The nanobody in this design run covered one face of a helix in a winged helix-turn-helix domain-containing protein from an unclassified Bosea. That surface is rich in arginine, with glutamates, a histidine and a valine set among the positive charges.

Target sequence, possibly just one domain of the protein: MALTVENASFDPISRMMSVNGDHVPLSRAEGIVIERFMRSLGRVVTKEQLAESIYSFNEEYTENAVEVHVHRVRRKLESSGARPSIRTVRGLGYIMVAESTS

Starting nanobody: QVQLVESGGGLVQAGGSLRLSCAASRSTSNLFIGGWYRQAPGKQRELVADITASGDTLYADSVKGRFTIARDNAKNTAYLQMNSLKPEDTAVYYCNADYIRLNGGELWGQGTQVTVSS

Computed backbone of the complex, before any changes:
Amino acid sequence: MALTVENASFDPISRMMSVNGDHVPLSRAEGIVIERFMRSLGRVVTKEQLAESIYSFNEEYTENAVEVHVHRVRRKLESSGARPSIRTVRGLGYIMVAESTS
Amino acid sequence: QVQLVESGGGLVQAGGSLRLSCAASRSTSNLFIGGWYRQAPGKQRELVADITASGDTLYADSVKGRFTIARDNAKNTAYLQMNSLKPEDTAVYYCNADYIRLNGGELWGQGTQVTVSS
């Protein structure tokens, strides 16, 4: 079933995201990021948790690479007019919030 | 047909500075120009700097403190100020933009060469 937060939705099967019904293309990593945040709405997701979702057991990665994936998702959410946002929680990770109530 | 146009590249000595700029080939409100990437021979394209509509920035660790991304919102133009350049910064630099409506896709520039001599 599609995950929906306000005007944004993500289909875990097709890996497709939409905002106000318009398709927003995502990379594989970006799709994993948005899915993780939508499933964890209002809860902090650490960089380590994101890396575990994005990278397989034998893949090397840097914290910067994780930060890039999150930043790209943030830019796409903002550019598409999505009401949910991803915020940095200093020292811990990130949180998706649905603060727009109308 | 809209294209992204990078300018400001060239040959510079190590320790020098360059300022890259990127704009659409014609005026449009349908693009948000906010990313700079680079690709050196034999390497994958990597993010250098990115800025969101809200003004949040991200830099690659290798350029933090030396490079600054900025936008002129009125001109819808993105800039990359590159200071204290190193030979390792030699690459083709690409501008990146998001389409604001429909498609939700992105647009890439053709690239501008930056060569840093030691």

Every structure and outcome here was computed, and none was measured in an assay. Residues are numbered sequentially along each chain, not by an antibody scheme. In each round, a script made substitutions in the best nanobody so far, called the template.

## Round 1: S54R and D98S

The binder's S54, in CDR2, hydrogen-bonded to target E78, while D98, in CDR3, formed salt bridges with target R72 and R75. With S54R and D98S, the complex was predicted to be tighter, and this variant became the template.

R54 reached target S85 and paired with E99, despite lying near the positive R87. S98 hydrogen-bonded to target R75. The longer reach at 54 may have helped, but this round could not separate the substitutions.

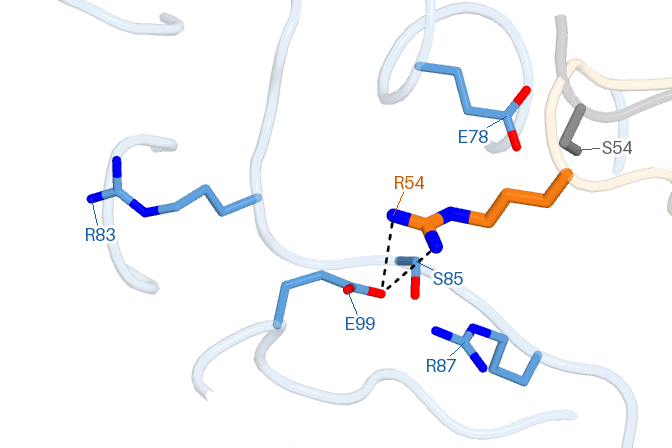
S54R near target E78, S85, R87 and E99, with the old side chain in gray, the new one in orange and target residues in blue. These views use one predicted model apiece and draw its polar contacts as dashes; the text counts only contacts that most of the models share.

## Round 2: D50H and L58V

In CDR2, D50 formed a hydrogen bond with target H71 and a salt bridge with R75, and L58 lay against target E67, V68 and H71. The predicted effect of D50H with L58V was severely detrimental, so the template stayed.

The variant could not be placed reliably on the target. Losing the negative charge beside target R75 was a plausible cause, though either substitution could have contributed.

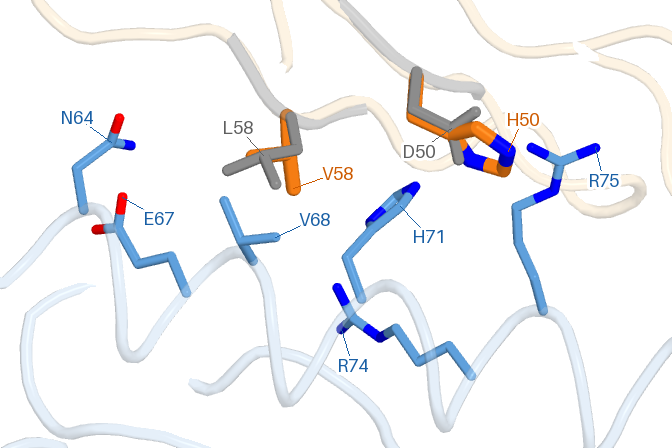
D50H and L58V with target E67, V68, H71 and R75.

## Round 3: G34P and S98D

G34, in CDR1, only grazed target R75, to which S98 hydrogen-bonded. Together, G34P and S98D were predicted to hinder binding badly, and both were dropped.

No dependable binding pose emerged. Proline restricts the backbone and cannot donate a backbone hydrogen bond, so it may have distorted the nanobody, but the returning aspartate was also a suspect.

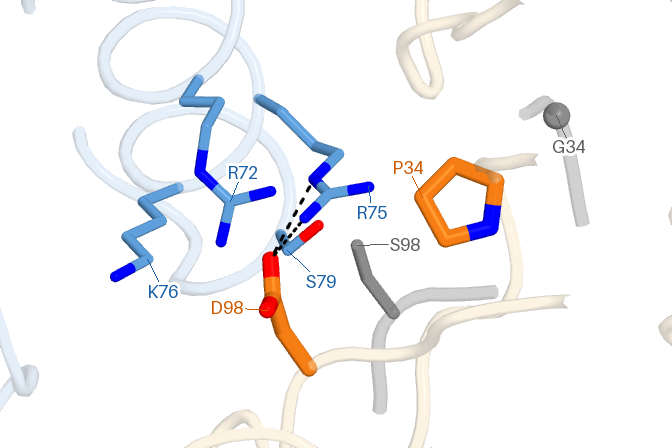
G34P and S98D near target R72, R75 and S79.

## Round 4: R54S and L58V

The template's R54 touched target S85 and paired with E99, while L58 rested on target E67, V68 and H71. With R54S and L58V, the binder's modelled hold was weaker, and the template stood.

S54 recovered its hydrogen bonds to target E78 but gave up the more distant contacts. V58 touched target E67 and H71 without V68. Either loss might have explained the decline.

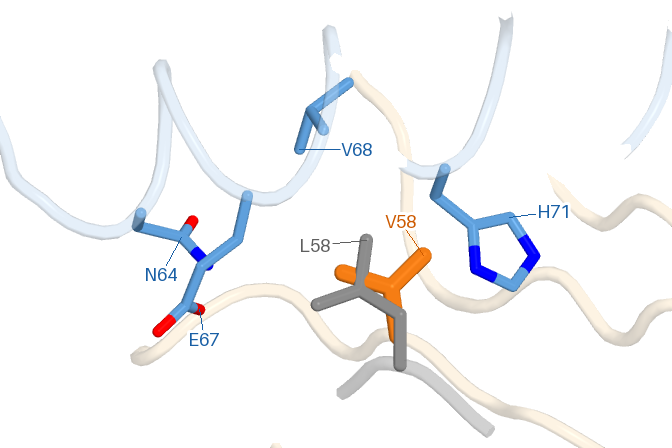
L58V beside target N64, E67, V68 and H71.

## Round 5: D50W

D50W replaced only the aspartate that engaged target H71 and R75. The expected effect on affinity was strongly detrimental, and D50 was kept.

The model found no convincing arrangement for the complex. Tryptophan is bulky and uncharged, so it probably both crowded this spot and left target R75 short of a partner.

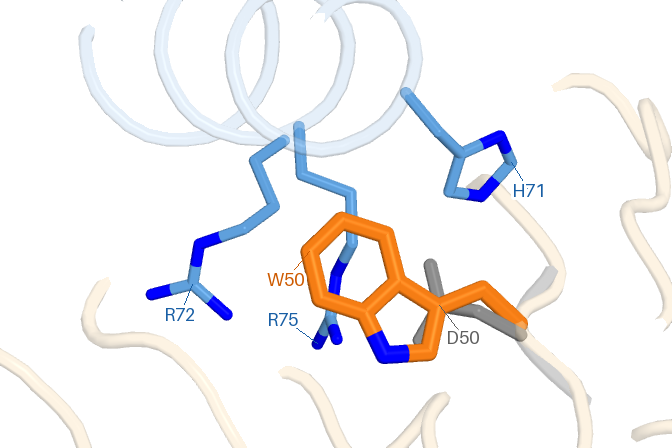
D50W with target H71, R72 and R75.

## Round 6: L58V

L58V, now alone, shortened the side chain lying across target E67, V68 and H71. With it, the nanobody was predicted to bind more tightly, and the variant became the template.

V58 kept those neighbors, and binder D61 gained a backbone hydrogen bond to target N64. The smaller hydrophobic residue may have let the surfaces settle together. This result pointed to D50H as the problem in round 2 and R54S in round 4. However, R54 lost its salt bridge to target E99 here, so that bridge seemed dispensable.

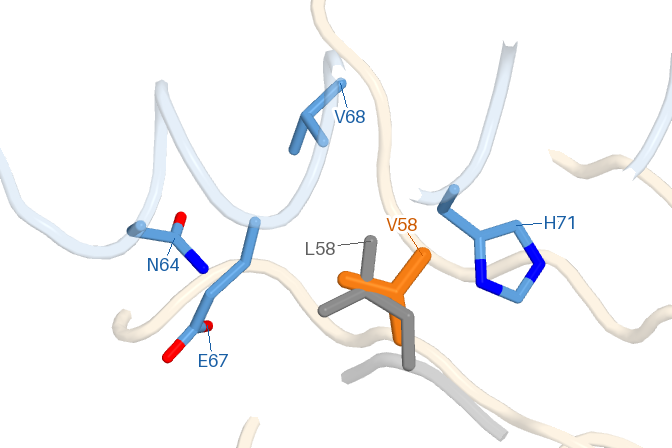
L58V among target N64, E67, V68 and H71.

## Round 7: I51S and A53R

In CDR2, I51 had only marginal contact with target H71 and R75, and A53 made a backbone hydrogen bond to target E78. The I51S and A53R variant was predicted to form a tighter complex and took over as the template.

S51 stayed marginal, while R53 kept the backbone bond and also lay against target E78. Elsewhere, binder R54 settled against target R87 and binder N103 against target D22, though binder F32 drew away from target R75. Arginine plausibly suited its acidic neighbor, but neither substitution was tested alone.

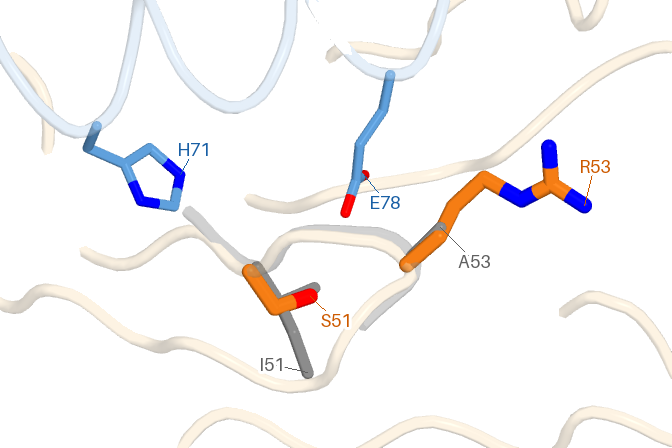
I51S and A53R near target H71 and E78.

## Round 8: S98D and N103G

In CDR3, S98 hydrogen-bonded to target R75, and N103 rested against target D22. The computed effect of S98D with N103G was unfavorable, so neither was carried forward.

D98 formed a salt bridge with target R75 and touched S79, while G103 had no lasting contact. The new bridge apparently could not offset the lost D22 contact, or the aspartate carried a cost of its own.

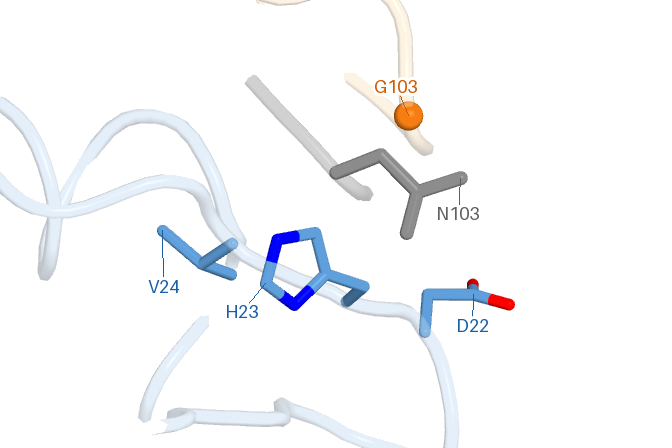
N103G beside target D22, H23 and V24.

## Round 9: F32Y

F32Y added a hydroxyl to a CDR1 ring that only brushed target R75. It was predicted to be roughly neutral for binding, and the template kept F32.

Y32 lay against target R75, while binder N103 shifted from target D22 to S80. These rearrangements seemed to offer no net gain.

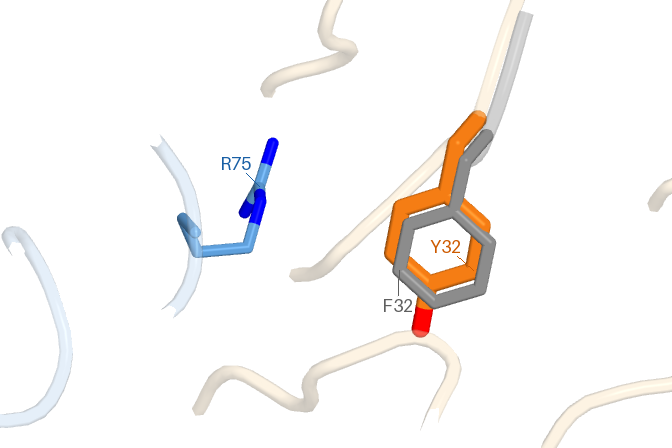
F32Y next to target R75.

## Round 10: S51I and S98D

S51I and S98D restored starting residues, replacing a serine that skimmed target H71 and R75 and another that hydrogen-bonded to R75. The binder's predicted hold was far weaker, and both serines stayed.

I51 made little contact, and D98 formed salt bridges with target R72 and R75. Binder R101 lost its backbone hydrogen bond to target S79, hinting that CDR3 had shifted. The drop exceeded that of round 8, so position 51 may have mattered indirectly, through the shape of CDR2.

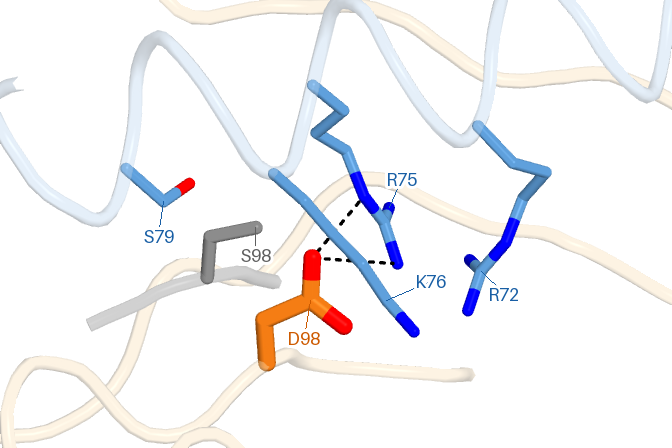
S98D near target R72, R75 and S79.

## Round 11: N103G

N103G, by itself, removed the side chain that touched target D22. Essentially no effect on affinity was expected, and the template was unchanged.

G103 only grazed target S79 and S80, so the D22 contact appeared to be worth little. That made S98D the likely cause of the decline in round 8. Burying another charge there may have cost more than its salt bridge returned.

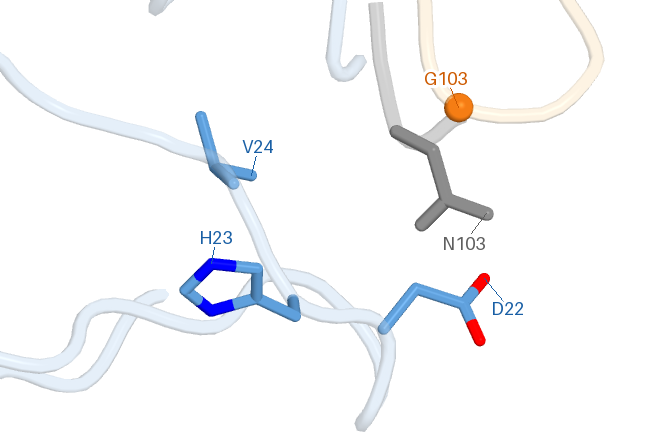
N103G with target D22, H23 and V24.

## Round 12: D56E and R101G

D56, in CDR2, formed a salt bridge with target R74, and the backbone of R101 hydrogen-bonded to that of target S79. With D56E and R101G, the nanobody was predicted to bind about as before, and neither was adopted.

E56 kept the salt bridge, though it lay near the like-charged target E78, and G101 kept the backbone bond. The essentials probably survived because glutamate retains the charge and a backbone bond needs no side chain.

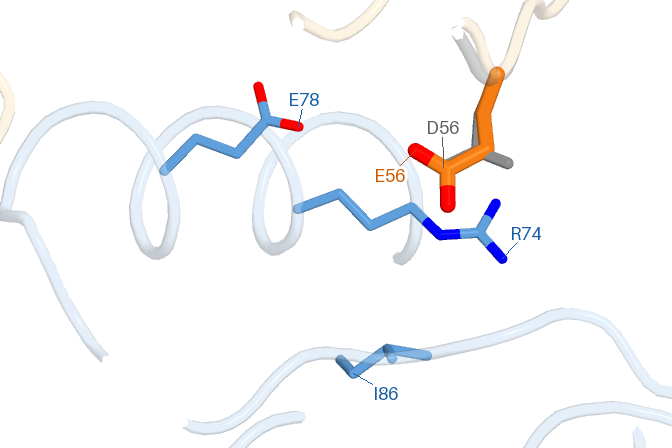
D56E near target R74, E78 and I86.

## Round 13: F32E and D56Q

F32E placed an acid where the ring brushed target R75, and D56Q neutralized the partner of target R74. The modelled complex was much weaker than the template's, and the pair was discarded.

Q56 still touched target R74, but without a salt bridge. E32 made a backbone hydrogen bond to target R75 while bringing its charge close to E78, and binder R54 left target R87. Lost attraction and added repulsion could both have contributed.

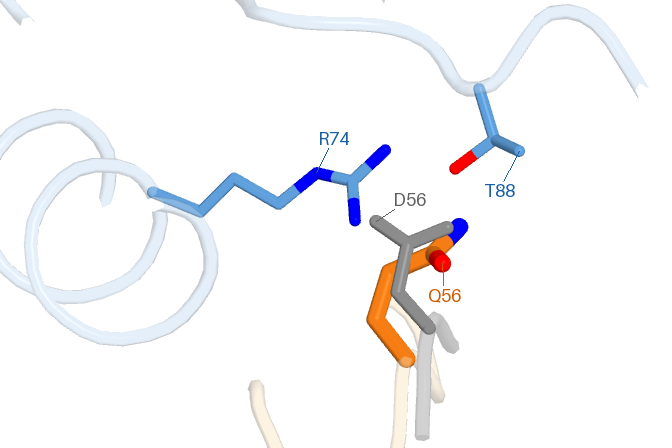
D56Q beside target R74 and T88.

## Round 14: D50E

D50E kept the charge but lengthened the side chain that engaged target H71 and R75. Its predicted effect on binding was sharply detrimental, so D50 remained.

As with histidine and tryptophan here, no trustworthy pose was found. Charge alone seemed insufficient, and the site probably also required aspartate's short reach.

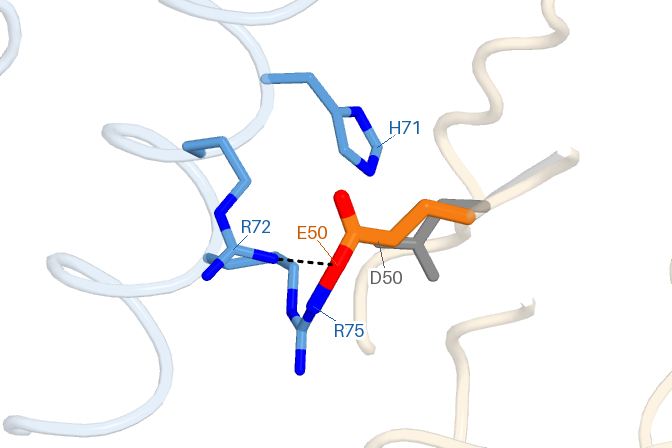
D50E among target H71, R72 and R75.

## Round 15: V58N

V58N put a polar amide in place of the valine resting on target E67 and H71. It was predicted to hinder binding greatly, and the valine was kept.

The complex had no well-defined pose. Since leucine and valine had both been accommodated, this patch probably needed a nonpolar side chain.

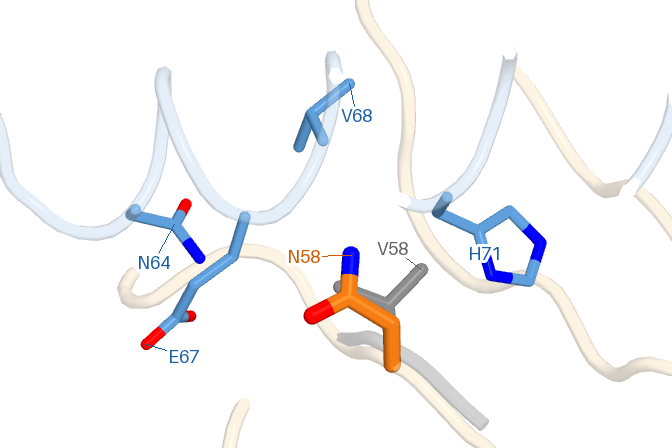
V58N with target N64, E67, V68 and H71.

## Round 16: T52W and N103K

T52, in CDR2, sat against target R74 and R75, and N103 touched target D22. With T52W and N103K, the binder's computed hold was far weaker, and the template stood.

W52 lay against target R75 and E78 and hydrogen-bonded to the latter, while K103 still touched D22. Binder R53 and R54 lost their backbone hydrogen bonds to target E78. The large ring may have pushed CDR2 away, although the lysine's share was not isolated.

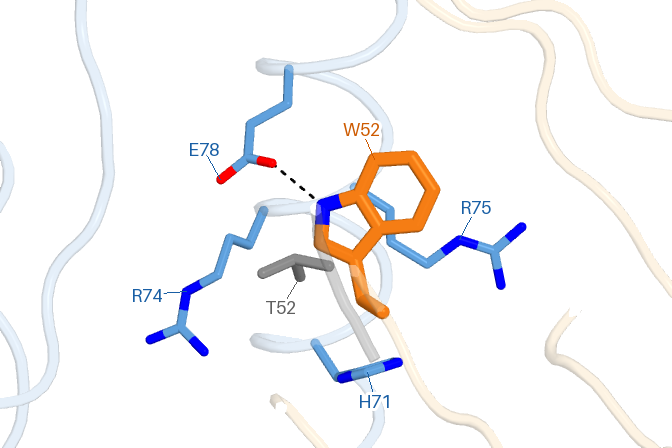
T52W near target H71, R74, R75 and E78.

## What the predictions favor

The best design overall came from round 7 and carried I51S, A53R, S54R, L58V and D98S. Its interface was modelled with confidence, and its predicted binding was far better than the starting nanobody's.

Final nanobody: QVQLVESGGGLVQAGGSLRLSCAASRSTSNLFIGGWYRQAPGKQRELVADSTRRGDTVYADSVKGRFTIARDNAKNTAYLQMNSLKPEDTAVYYCNASYIRLNGGELWGQGTQVTVSS

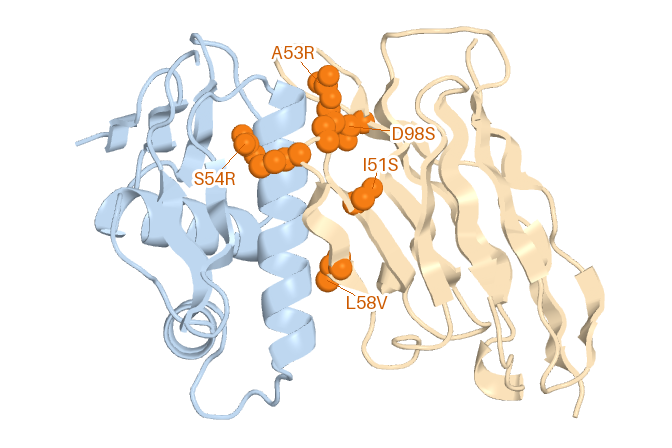
The final complex, with the target in pale blue, the binder in pale orange and side chains that differ from the start as orange spheres.

The predictions favored a binder anchored by CDR2. Binder position 50 needed aspartate against target H71 and R75, and position 58 a nonpolar residue, preferably valine, against target E67 and H71. An acid at 56 appeared to suit target R74. Arginine was favored over serine at 54, and the backbones of binder residues 53 and 54 held target E78. Serine at 51 and arginine at 53 were supported only as a pair.

In CDR3, serine at 98 was preferred to aspartate, even facing target R75, while the side chains at 101 and 103 seemed expendable. The models argued against replacing binder D50 or making position 58 polar. Less certainly, since these came paired with other substitutions, they discouraged bulk at 52, proline at 34, an acid at 32 and loss of the charge at 56.